# Computed effects of mutations in a nanobody against a bAvd-like domain-containing protein

The target was a bacterial bAvd-like domain-containing protein.

Target sequence: MIKRWRLSLGTSIEKSILTLLEQIIMAKNAPKPMKAAFLLKASGTLEVLILKIRLLLEKKLVNETRVFQLQSQTQEIGRMLGGWLKSSQSQ

Starting nanobody, numbered sequentially along the chain: QVQLQESGGGLVQAGGSLRLSCKASGILVRIVNTTWYRQAPGKERELVALITMYGLANTVDSVKGRFTISRDNVQNTVYLEMNNLKPEDTAVYYCNALRIRTLEDYWGQGTQVTVSS

Folding the sequences together gives this model.
Amino acid sequence: MIKRWRLSLGTSIEKSILTLLEQIIMAKNAPKPMKAAFLLKASGTLEVLILKIRLLLEKKLVNETRVFQLQSQTQEIGRMLGGWLKSSQSQ
Amino acid sequence: QVQLQESGGGLVQAGGSLRLSCKASGILVRIVNTTWYRQAPGKERELVALITMYGLANTVDSVKGRFTISRDNVQNTVYLEMNNLKPEDTAVYYCNALRIRTLEDYWGQGTQVTVSS
Repeated sequence: MIKRWRLSLGTSIEKSILTLLEQIIMAKNAPKPMKAAFLLKASGTLEVLILKIRLLLEKKLVNETRVFQLQSQTQEIGRMLGGWLKSSQSQ
Repeated sequence: QVQLQESGGGLVQAGGSLRLSCKASGILVRIVNTTWYRQAPGKERELVALITMYGLANTVDSVKGRFTISRDNVQNTVYLEMNNLKPEDTAVYYCNALRIRTLEDYWGQGTQVTVSS
């Protein structure tokens, strides 16, 4: 049971990471007026990823140190996307 | 207008305690992820503690067991309880609020913590 949770949650997290990367690439390549739409989609994917990281800790699949590293990465990504969104909406 | 105001810093002897406060106005702490960063002279800013909008709190290993982050939704304030302080904890401490849903990102001005030996 725990091994199946680790594999399925791990796969789900990997899919969320790939989706996030896809949305970031789409925002990069999109014309300036369209970048905000992709950035806000990326924020939704990031929020889902944050919830899945919480599940890793609740199910005791990773330790608090690893969860902190993942949380730190998601916070930095969120701050970067926020800065990007602001610059895409200003002239 | 969103503002974050840190308070509670100061000079303390090693082994002492401080409680930092990050009071928010213009945004609710319950809808943001709140993080505490610190930056010592000549070093890069580092994340030391976070509490998610869902209430999950965590800290970096170097302060694990000594620092505790908590949130008071009524006072609209996030706290960093710092116990058993060491000289290496000396830094300017900043709070940051990030609303993931909208990517809104806000910073306080920082509060100095100095731990003497």

Both the structures and the verdicts on whether a mutation strengthened, weakened or left binding unchanged came from computation, not from measurement.

## I100L and E104D

Changing I100 to L and E104 to D in CDR3 was computed to be favorable, and the pair became the baseline. I100 had packed against the target's L46, E47 and I50. L100 kept L46 and E47, and its backbone hydrogen-bonded to S43. E104 had no steady target contact, and D104 only came near K86. The binder's Y54 also gained packing on E47. The two mutations were made together, so neither can be credited alone.

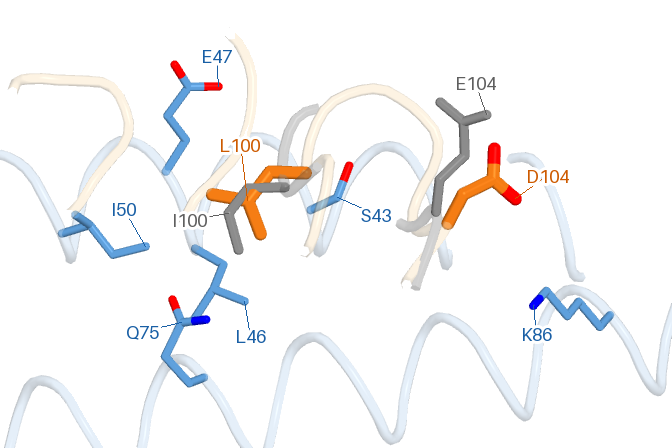
I100L and E104D in the starting design, with the old side chains in gray, the new ones in orange and target residues S43, L46, E47, I50, Q75 and K86 in blue. Only one of the repeated predictions is pictured each time, with dashes for its possible hydrogen bonds; only those that persist from model to model count as bonds in the text.

## R101D, L103M and D105H

This CDR3 triple scored far below the baseline, which was kept. L103 had been packed among the target's L39, S43, G78, L81, G82 and L85, while D105 formed a salt bridge with R79. R101 had only a loose approach to L40 and E47. The variant could not be placed on the target with confidence, so its new contacts are unknown. One likely contributor is D105H, which removed the negative charge facing R79.

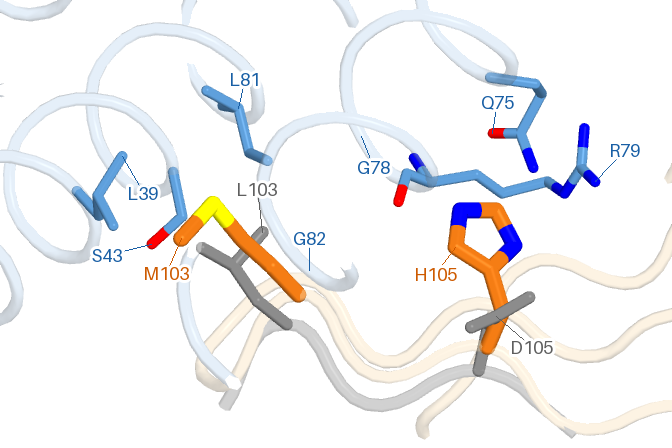
L103M and D105H, with the variant laid onto the earlier design's pose and target residues L39, S43, Q75, G78, R79, L81 and G82 shown.

## L50D, L56T and L98G

Replacing these three leucines, two in CDR2 and one in CDR3, gave a large predicted loss, and the baseline stood. L50 had packed on the target's F68 and Q71, L56 on R54, and L98 on Q75 and G78. No reliable model of the new complex emerged. The mutations put a charge beside F68 and trimmed two nonpolar side chains, which probably cost packing, though the share of each is unknown.

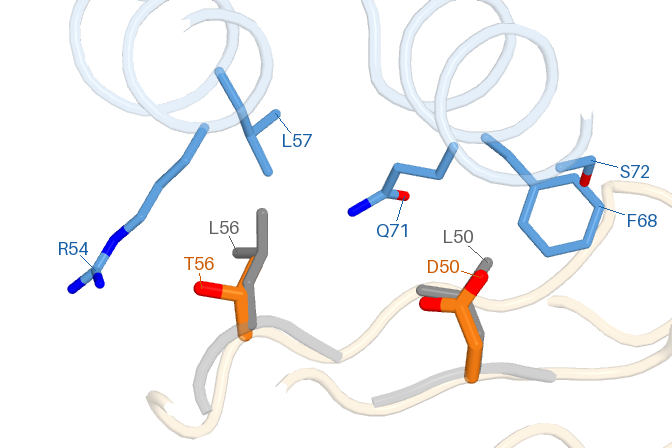
L50D and L56T, with the variant laid onto the earlier design's pose and target residues R54, L57, F68, Q71 and S72 shown.

## I31T

I31T, in CDR1, scored level with the baseline and was not carried forward. Neither I31 nor T31 had a steady contact with the target, which fits the neutral result. Elsewhere, the model lost packing of L98 on Q75 and of L100 on L46, without a clear change in the prediction.

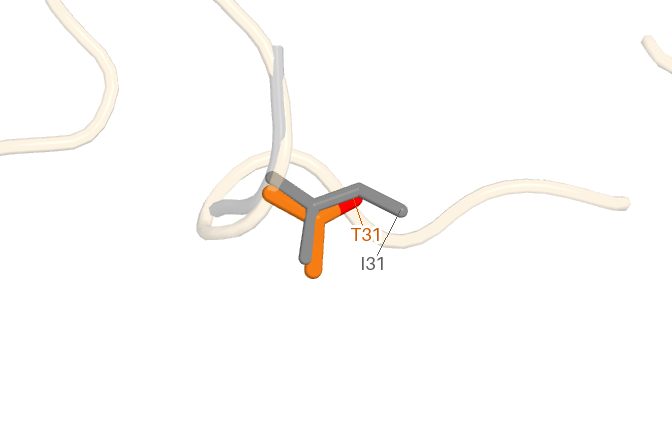
I31T, where no target residue is close enough to be drawn.

## N33V and L100F

The double mutant N33V, L100F underperformed the baseline in silico by a wide margin and was dropped. N33 in CDR1 had packed on the target's Q75. L100 in CDR3 had packed on L46 and E47, with a backbone hydrogen bond to S43. The modelled complex was too uncertain to show what replaced these contacts. The larger, aromatic F100 may have fitted poorly in the space L100 had used, but N33V was not tested separately.

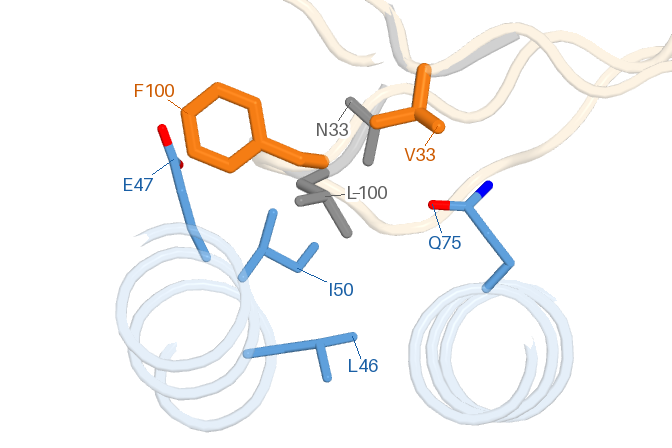
L100F and N33V, with the variant laid onto the earlier design's pose and target residues L46, E47, I50 and Q75 shown.

## N58I

N58I, a single CDR2 mutation, was computed to be strongly unfavorable, so N58 was retained. The N58 side chain had hydrogen-bonded to the backbone of the target's E64 and to Q71, while also packing on F68. With I58, the prediction no longer settled on a trustworthy pose. Isoleucine's nonpolar side chain cannot form hydrogen bonds, which probably explains much of the loss.

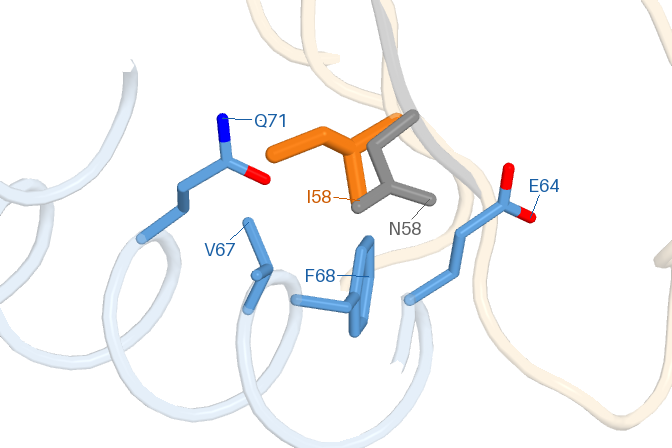
N58I, with the variant laid onto the earlier design's pose and target residues E64, V67, F68 and Q71 shown.

## N33D, T52D and L100I

N33D, T52D and L100I together outperformed the baseline in silico, and all three were carried forward. D33 hydrogen-bonded to the target's Q75 while still packing on it. T52 had been only loosely near I50 and Q71, whereas D52 formed a salt bridge with R54, a plausible benefit of pairing opposite charges. I100 packed on E47 and I50, giving up L100's backbone hydrogen bond to S43. Around them, Y37 exchanged a hydrogen bond to E76 for contacts with R79. The gain belongs to the set, not to any one mutation.

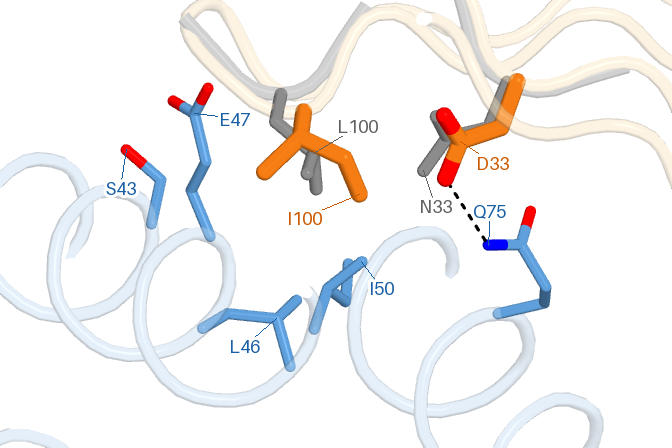
L100I and N33D, with target residues S43, L46, E47, I50 and Q75 shown.

## I100R and L103H

Swapping I100 for R and L103 for H scored far below the baseline, which was left unchanged. I100 had packed on the target's E47 and I50, and L103 on S43, G78, L81, G82 and L85. The new pose was not dependable enough to read contacts from. Two nonpolar side chains had given way to a charged one and a polar one, a probable mismatch with the target's leucines and isoleucine.

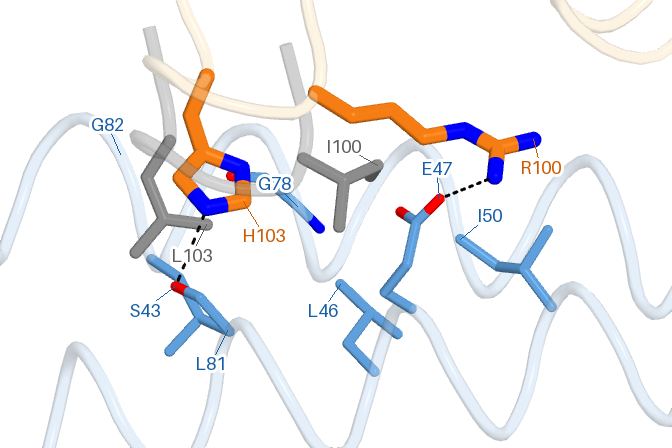
L103H and I100R, with target residues S43, L46, E47, I50, G78, L81 and G82 shown.

## D33Q

D33Q gave a predicted gain on its own and entered the baseline. D33 had hydrogen-bonded to the target's Q75, and Q33 did so to both T74 and Q75. The neutral, longer side chain may suit this polar spot better than a charged one. Nearby, T35 and Y37 gained hydrogen bonds to Q75 and L47 packed on it, while Y37 lost its contacts with R79.

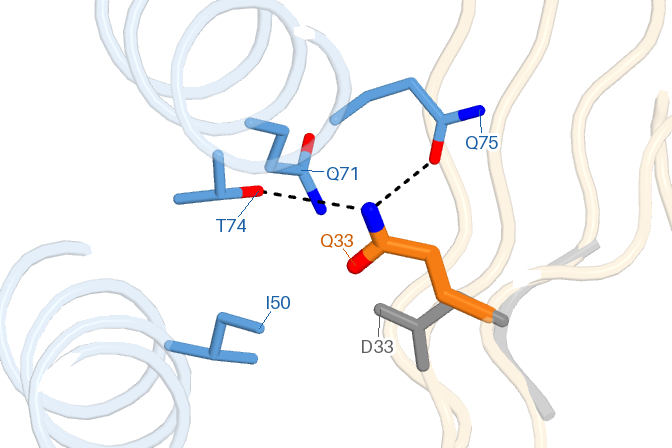
D33Q, with target residues I50, Q71, T74 and Q75 shown.

## I100L

Tested alone in this background, I100L was computed to be neutral, and I100 stayed. I100 packed on the target's L46, E47 and I50. L100 gave up I50 but gained a backbone hydrogen bond to S43. R101 lost its own backbone bond to S43, and small exchanges elsewhere went both ways. Similar size and polarity probably make the two residues interchangeable here.

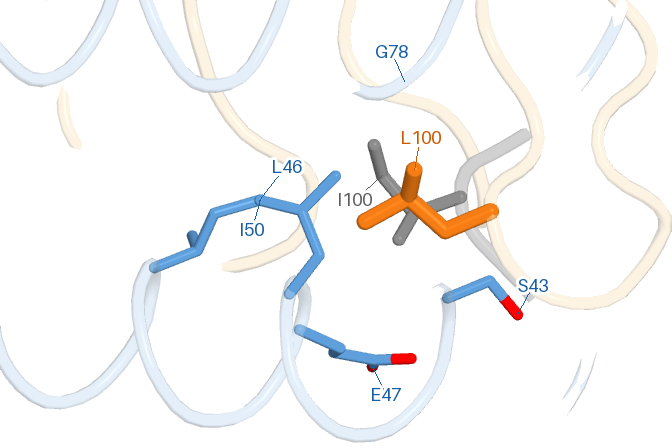
I100L, with target residues S43, L46, E47, I50 and G78 shown.

## N58L

N58L scored below the baseline, a plain loss, and N58 was kept. L58 packed on the target's E64, V67, F68 and Q71, which is more packing than N58 had. It lost the hydrogen bonds to the E64 backbone and Q71, however. The added nonpolar contact apparently did not repay them, even though D52 regained a salt bridge with R54 in this model.

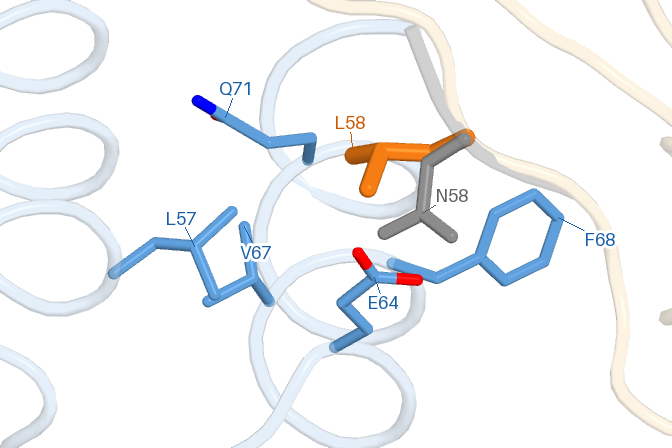
N58L, with target residues L57, E64, V67, F68 and Q71 shown.

## L50F, N58P and I100A

This triple mutant produced a large predicted loss, leaving the baseline in place. L50 had packed on the target's Q71, N58 had held the E64 backbone and Q71 by hydrogen bonds, and I100 had packed on L46, E47 and I50. The variant's placement was too doubtful to interpret. Proline has no side-chain group to replace N58's hydrogen bonds, and alanine is much smaller than isoleucine. Either could have contributed, as could L50F.

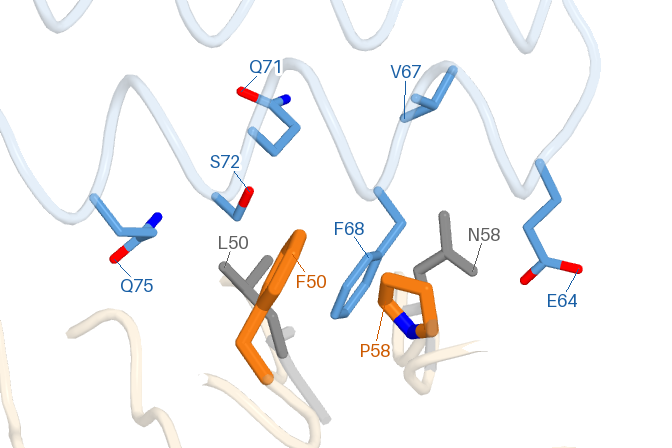
N58P and L50F, with target residues E64, V67, F68, Q71, S72 and Q75 shown.

## L103V

L103V alone was computed to be unfavorable, and L103 was retained. V103 still packed on the target's S43, L81, G82 and L85 but no longer on G78. The backbone hydrogen bond from L56 to Q71 also disappeared. The shorter side chain probably filled this nonpolar site less completely.

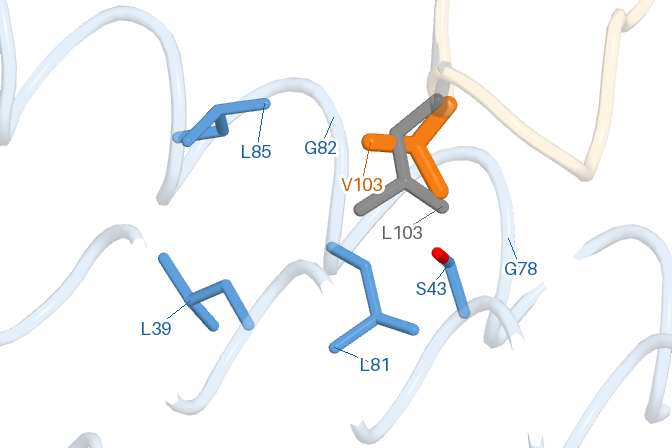
L103V, with target residues L39, S43, G78, L81, G82 and L85 shown.

## L50A, N58T and L103F

L50A, N58T and L103F together fell far short of the baseline in silico and were set aside. A50 was left with only a weak approach to the target's Q71. T58 kept a hydrogen bond to Q71 but lost the one to the E64 backbone. F103 reached L39, A42 and L46 but gave up G82 and L85. Extra contacts from the larger side chain did not rescue the design, and the source of the loss cannot be separated among the three.

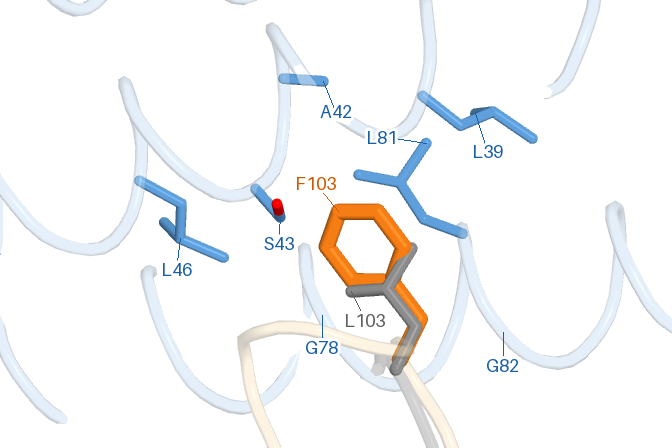
L103F, with target residues L39, A42, S43, L46, G78, L81 and G82 shown.

## Q33L, Y54F and L98V

The combination of Q33L, Y54F and L98V was computed to be much worse than the baseline, which was kept. Q33 had hydrogen-bonded to the target's T74 and Q75. Y54 had packed on I50 and L51, with a backbone hydrogen bond to R54, and L98 had packed on Q75, G78 and R79. The model gave no clear view of the altered interface. L33 could not replace the side-chain hydrogen bonds of Q33, a likely part of the loss.

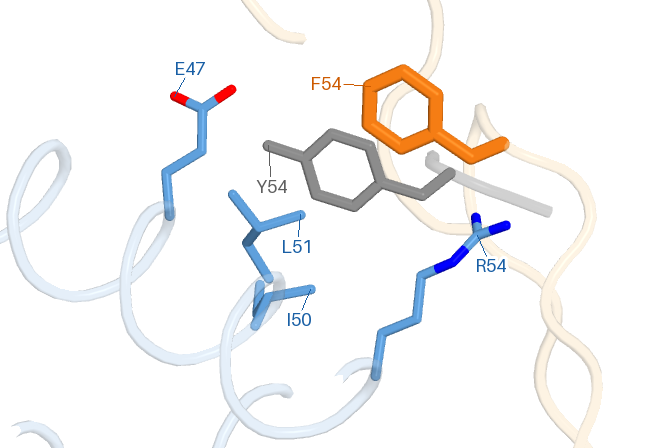
Y54F, with the variant laid onto the earlier design's pose and target residues E47, I50, L51 and R54 shown.

## L50Y and N58D

L50Y with N58D underperformed by a large margin in silico, and neither was adopted. L50 had packed on the target's Q71, and N58 had made its hydrogen bonds to Q71 and the E64 backbone. Where the variant would sit remained unresolved. D58 brought a negative charge close to acidic E64, which may have been repulsive, but the effect of L50Y was not isolated.

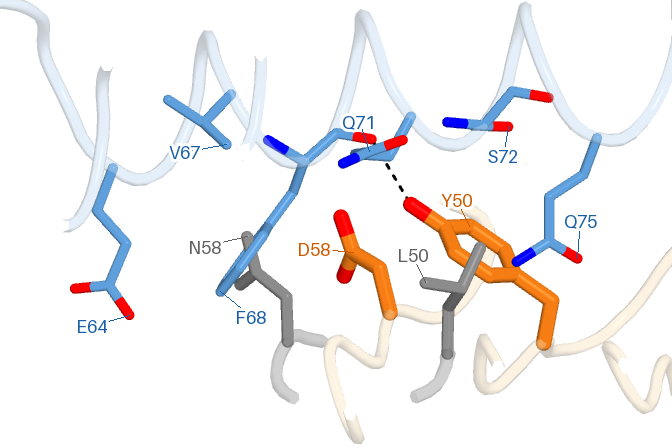
L50Y and N58D, with target residues E64, V67, F68, Q71, S72 and Q75 shown.

## D52T, M53K and I100V

D52T, M53K and I100V together gave another large predicted loss, so the baseline was unchanged. D52 had packed on the target's I50, M53 on E47 and I50, and I100 on L46, E47 and I50. The complex was not modelled with confidence. These contacts do not show which mutation did the damage: K53 might even have been expected to attract E47.

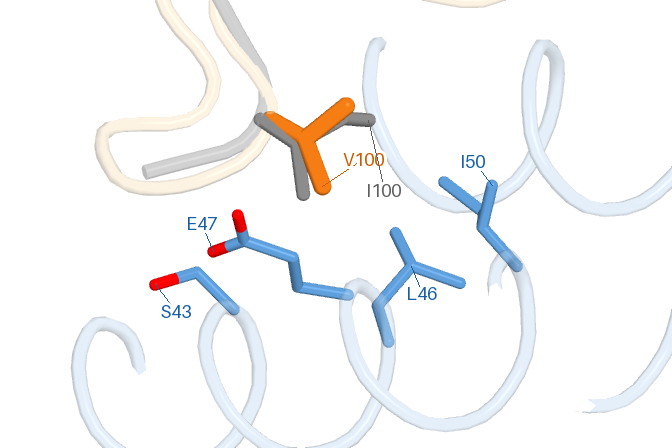
I100V, with the variant laid onto the earlier design's pose and target residues S43, L46, E47 and I50 shown.

## D104T

D104T matched the baseline in the prediction and was not carried forward. D104 had only come near the target's K86, and T104 made no steady contact. Losing so weak an approach probably mattered little. L103 meanwhile gained packing on L39 and lost it on G82.

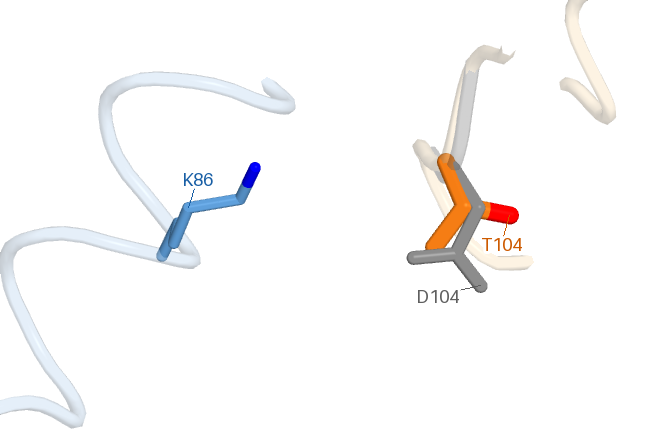
D104T, with target residue K86 shown.

## L98H and L103T

L98H with L103T scored far below the baseline, which again stood. The H98 side chain hydrogen-bonded to the backbone of the target's G78 and kept packing on G78 and R79, but lost Q75. T103 packed only on K86, abandoning S43, G78, L81, G82 and L85. The smaller, more polar T103 probably could not hold that nonpolar site, though L98H may also have contributed.

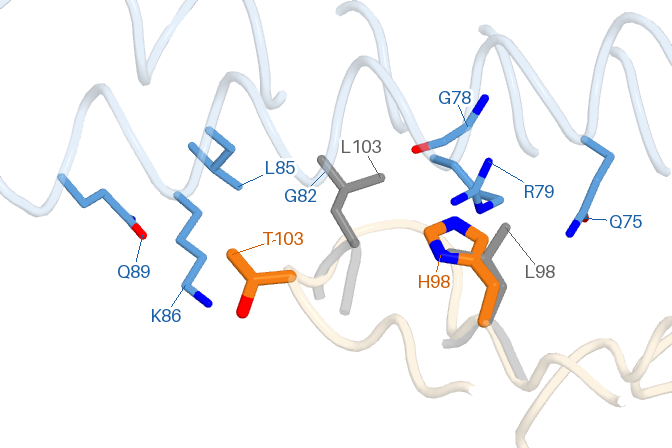
L103T and L98H, with the old binder laid onto the new pose and target residues Q75, G78, R79, G82, L85, K86 and Q89 shown.

## Final design

The best design carried N33Q, T52D and E104D relative to the start, with isoleucine at position 100 as in the original. It was computed to be far better than the starting nanobody.

Final sequence: QVQLQESGGGLVQAGGSLRLSCKASGILVRIVQTTWYRQAPGKERELVALIDMYGLANTVDSVKGRFTISRDNVQNTVYLEMNNLKPEDTAVYYCNALRIRTLDDYWGQGTQVTVSS

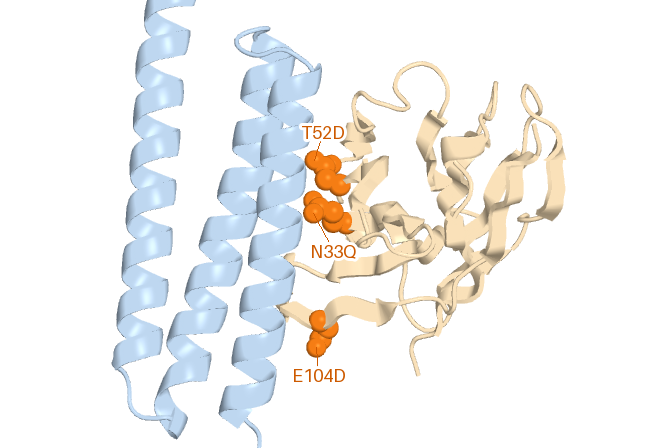
The whole final complex, with the target in pale blue, the binder in pale orange and the side chains that differ from the start as orange spheres.

## What this target wants from a binder

The predictions favored a nonpolar core in CDR3, flanked by well-placed polar contacts. Position 103 needed leucine, which packed among the target's S43, G78, L81, G82 and L85. Valine alone was worse, and designs with methionine, histidine, phenylalanine or threonine there were far worse, though always alongside other mutations. At position 100, isoleucine and leucine were nearly equivalent against L46 and E47. Phenylalanine, arginine, alanine and valine appeared only in failing combinations, so the case against each is weaker.

Position 58 called for asparagine, which hydrogen-bonded to the E64 backbone and Q71 while packing on F68. Isoleucine and leucine were each unfavorable alone, so nonpolar packing was no substitute. Proline, threonine and aspartate also accompanied losses, but never alone.

Position 33 favored a polar side chain facing T74 and Q75. Glutamine outscored aspartate directly, while valine and leucine occurred only in poor combinations. Leucine remained the safest choice at positions 50 and 98, since every design that replaced either scored far lower, again with other changes present. An acid at 105 sat well against R79, and losing it coincided with a large loss.

Aspartate at 52 arrived within a favorable set, but its own value was never isolated, and its salt bridge with R54 came and went between models. Positions 31 and 104 tolerated threonine, which suggests they contribute little directly. Overall, the predictions advise against putting charge or extra polarity into the leucine-rich contacts, trimming L103, or trading N58's hydrogen bonds for nonpolar bulk.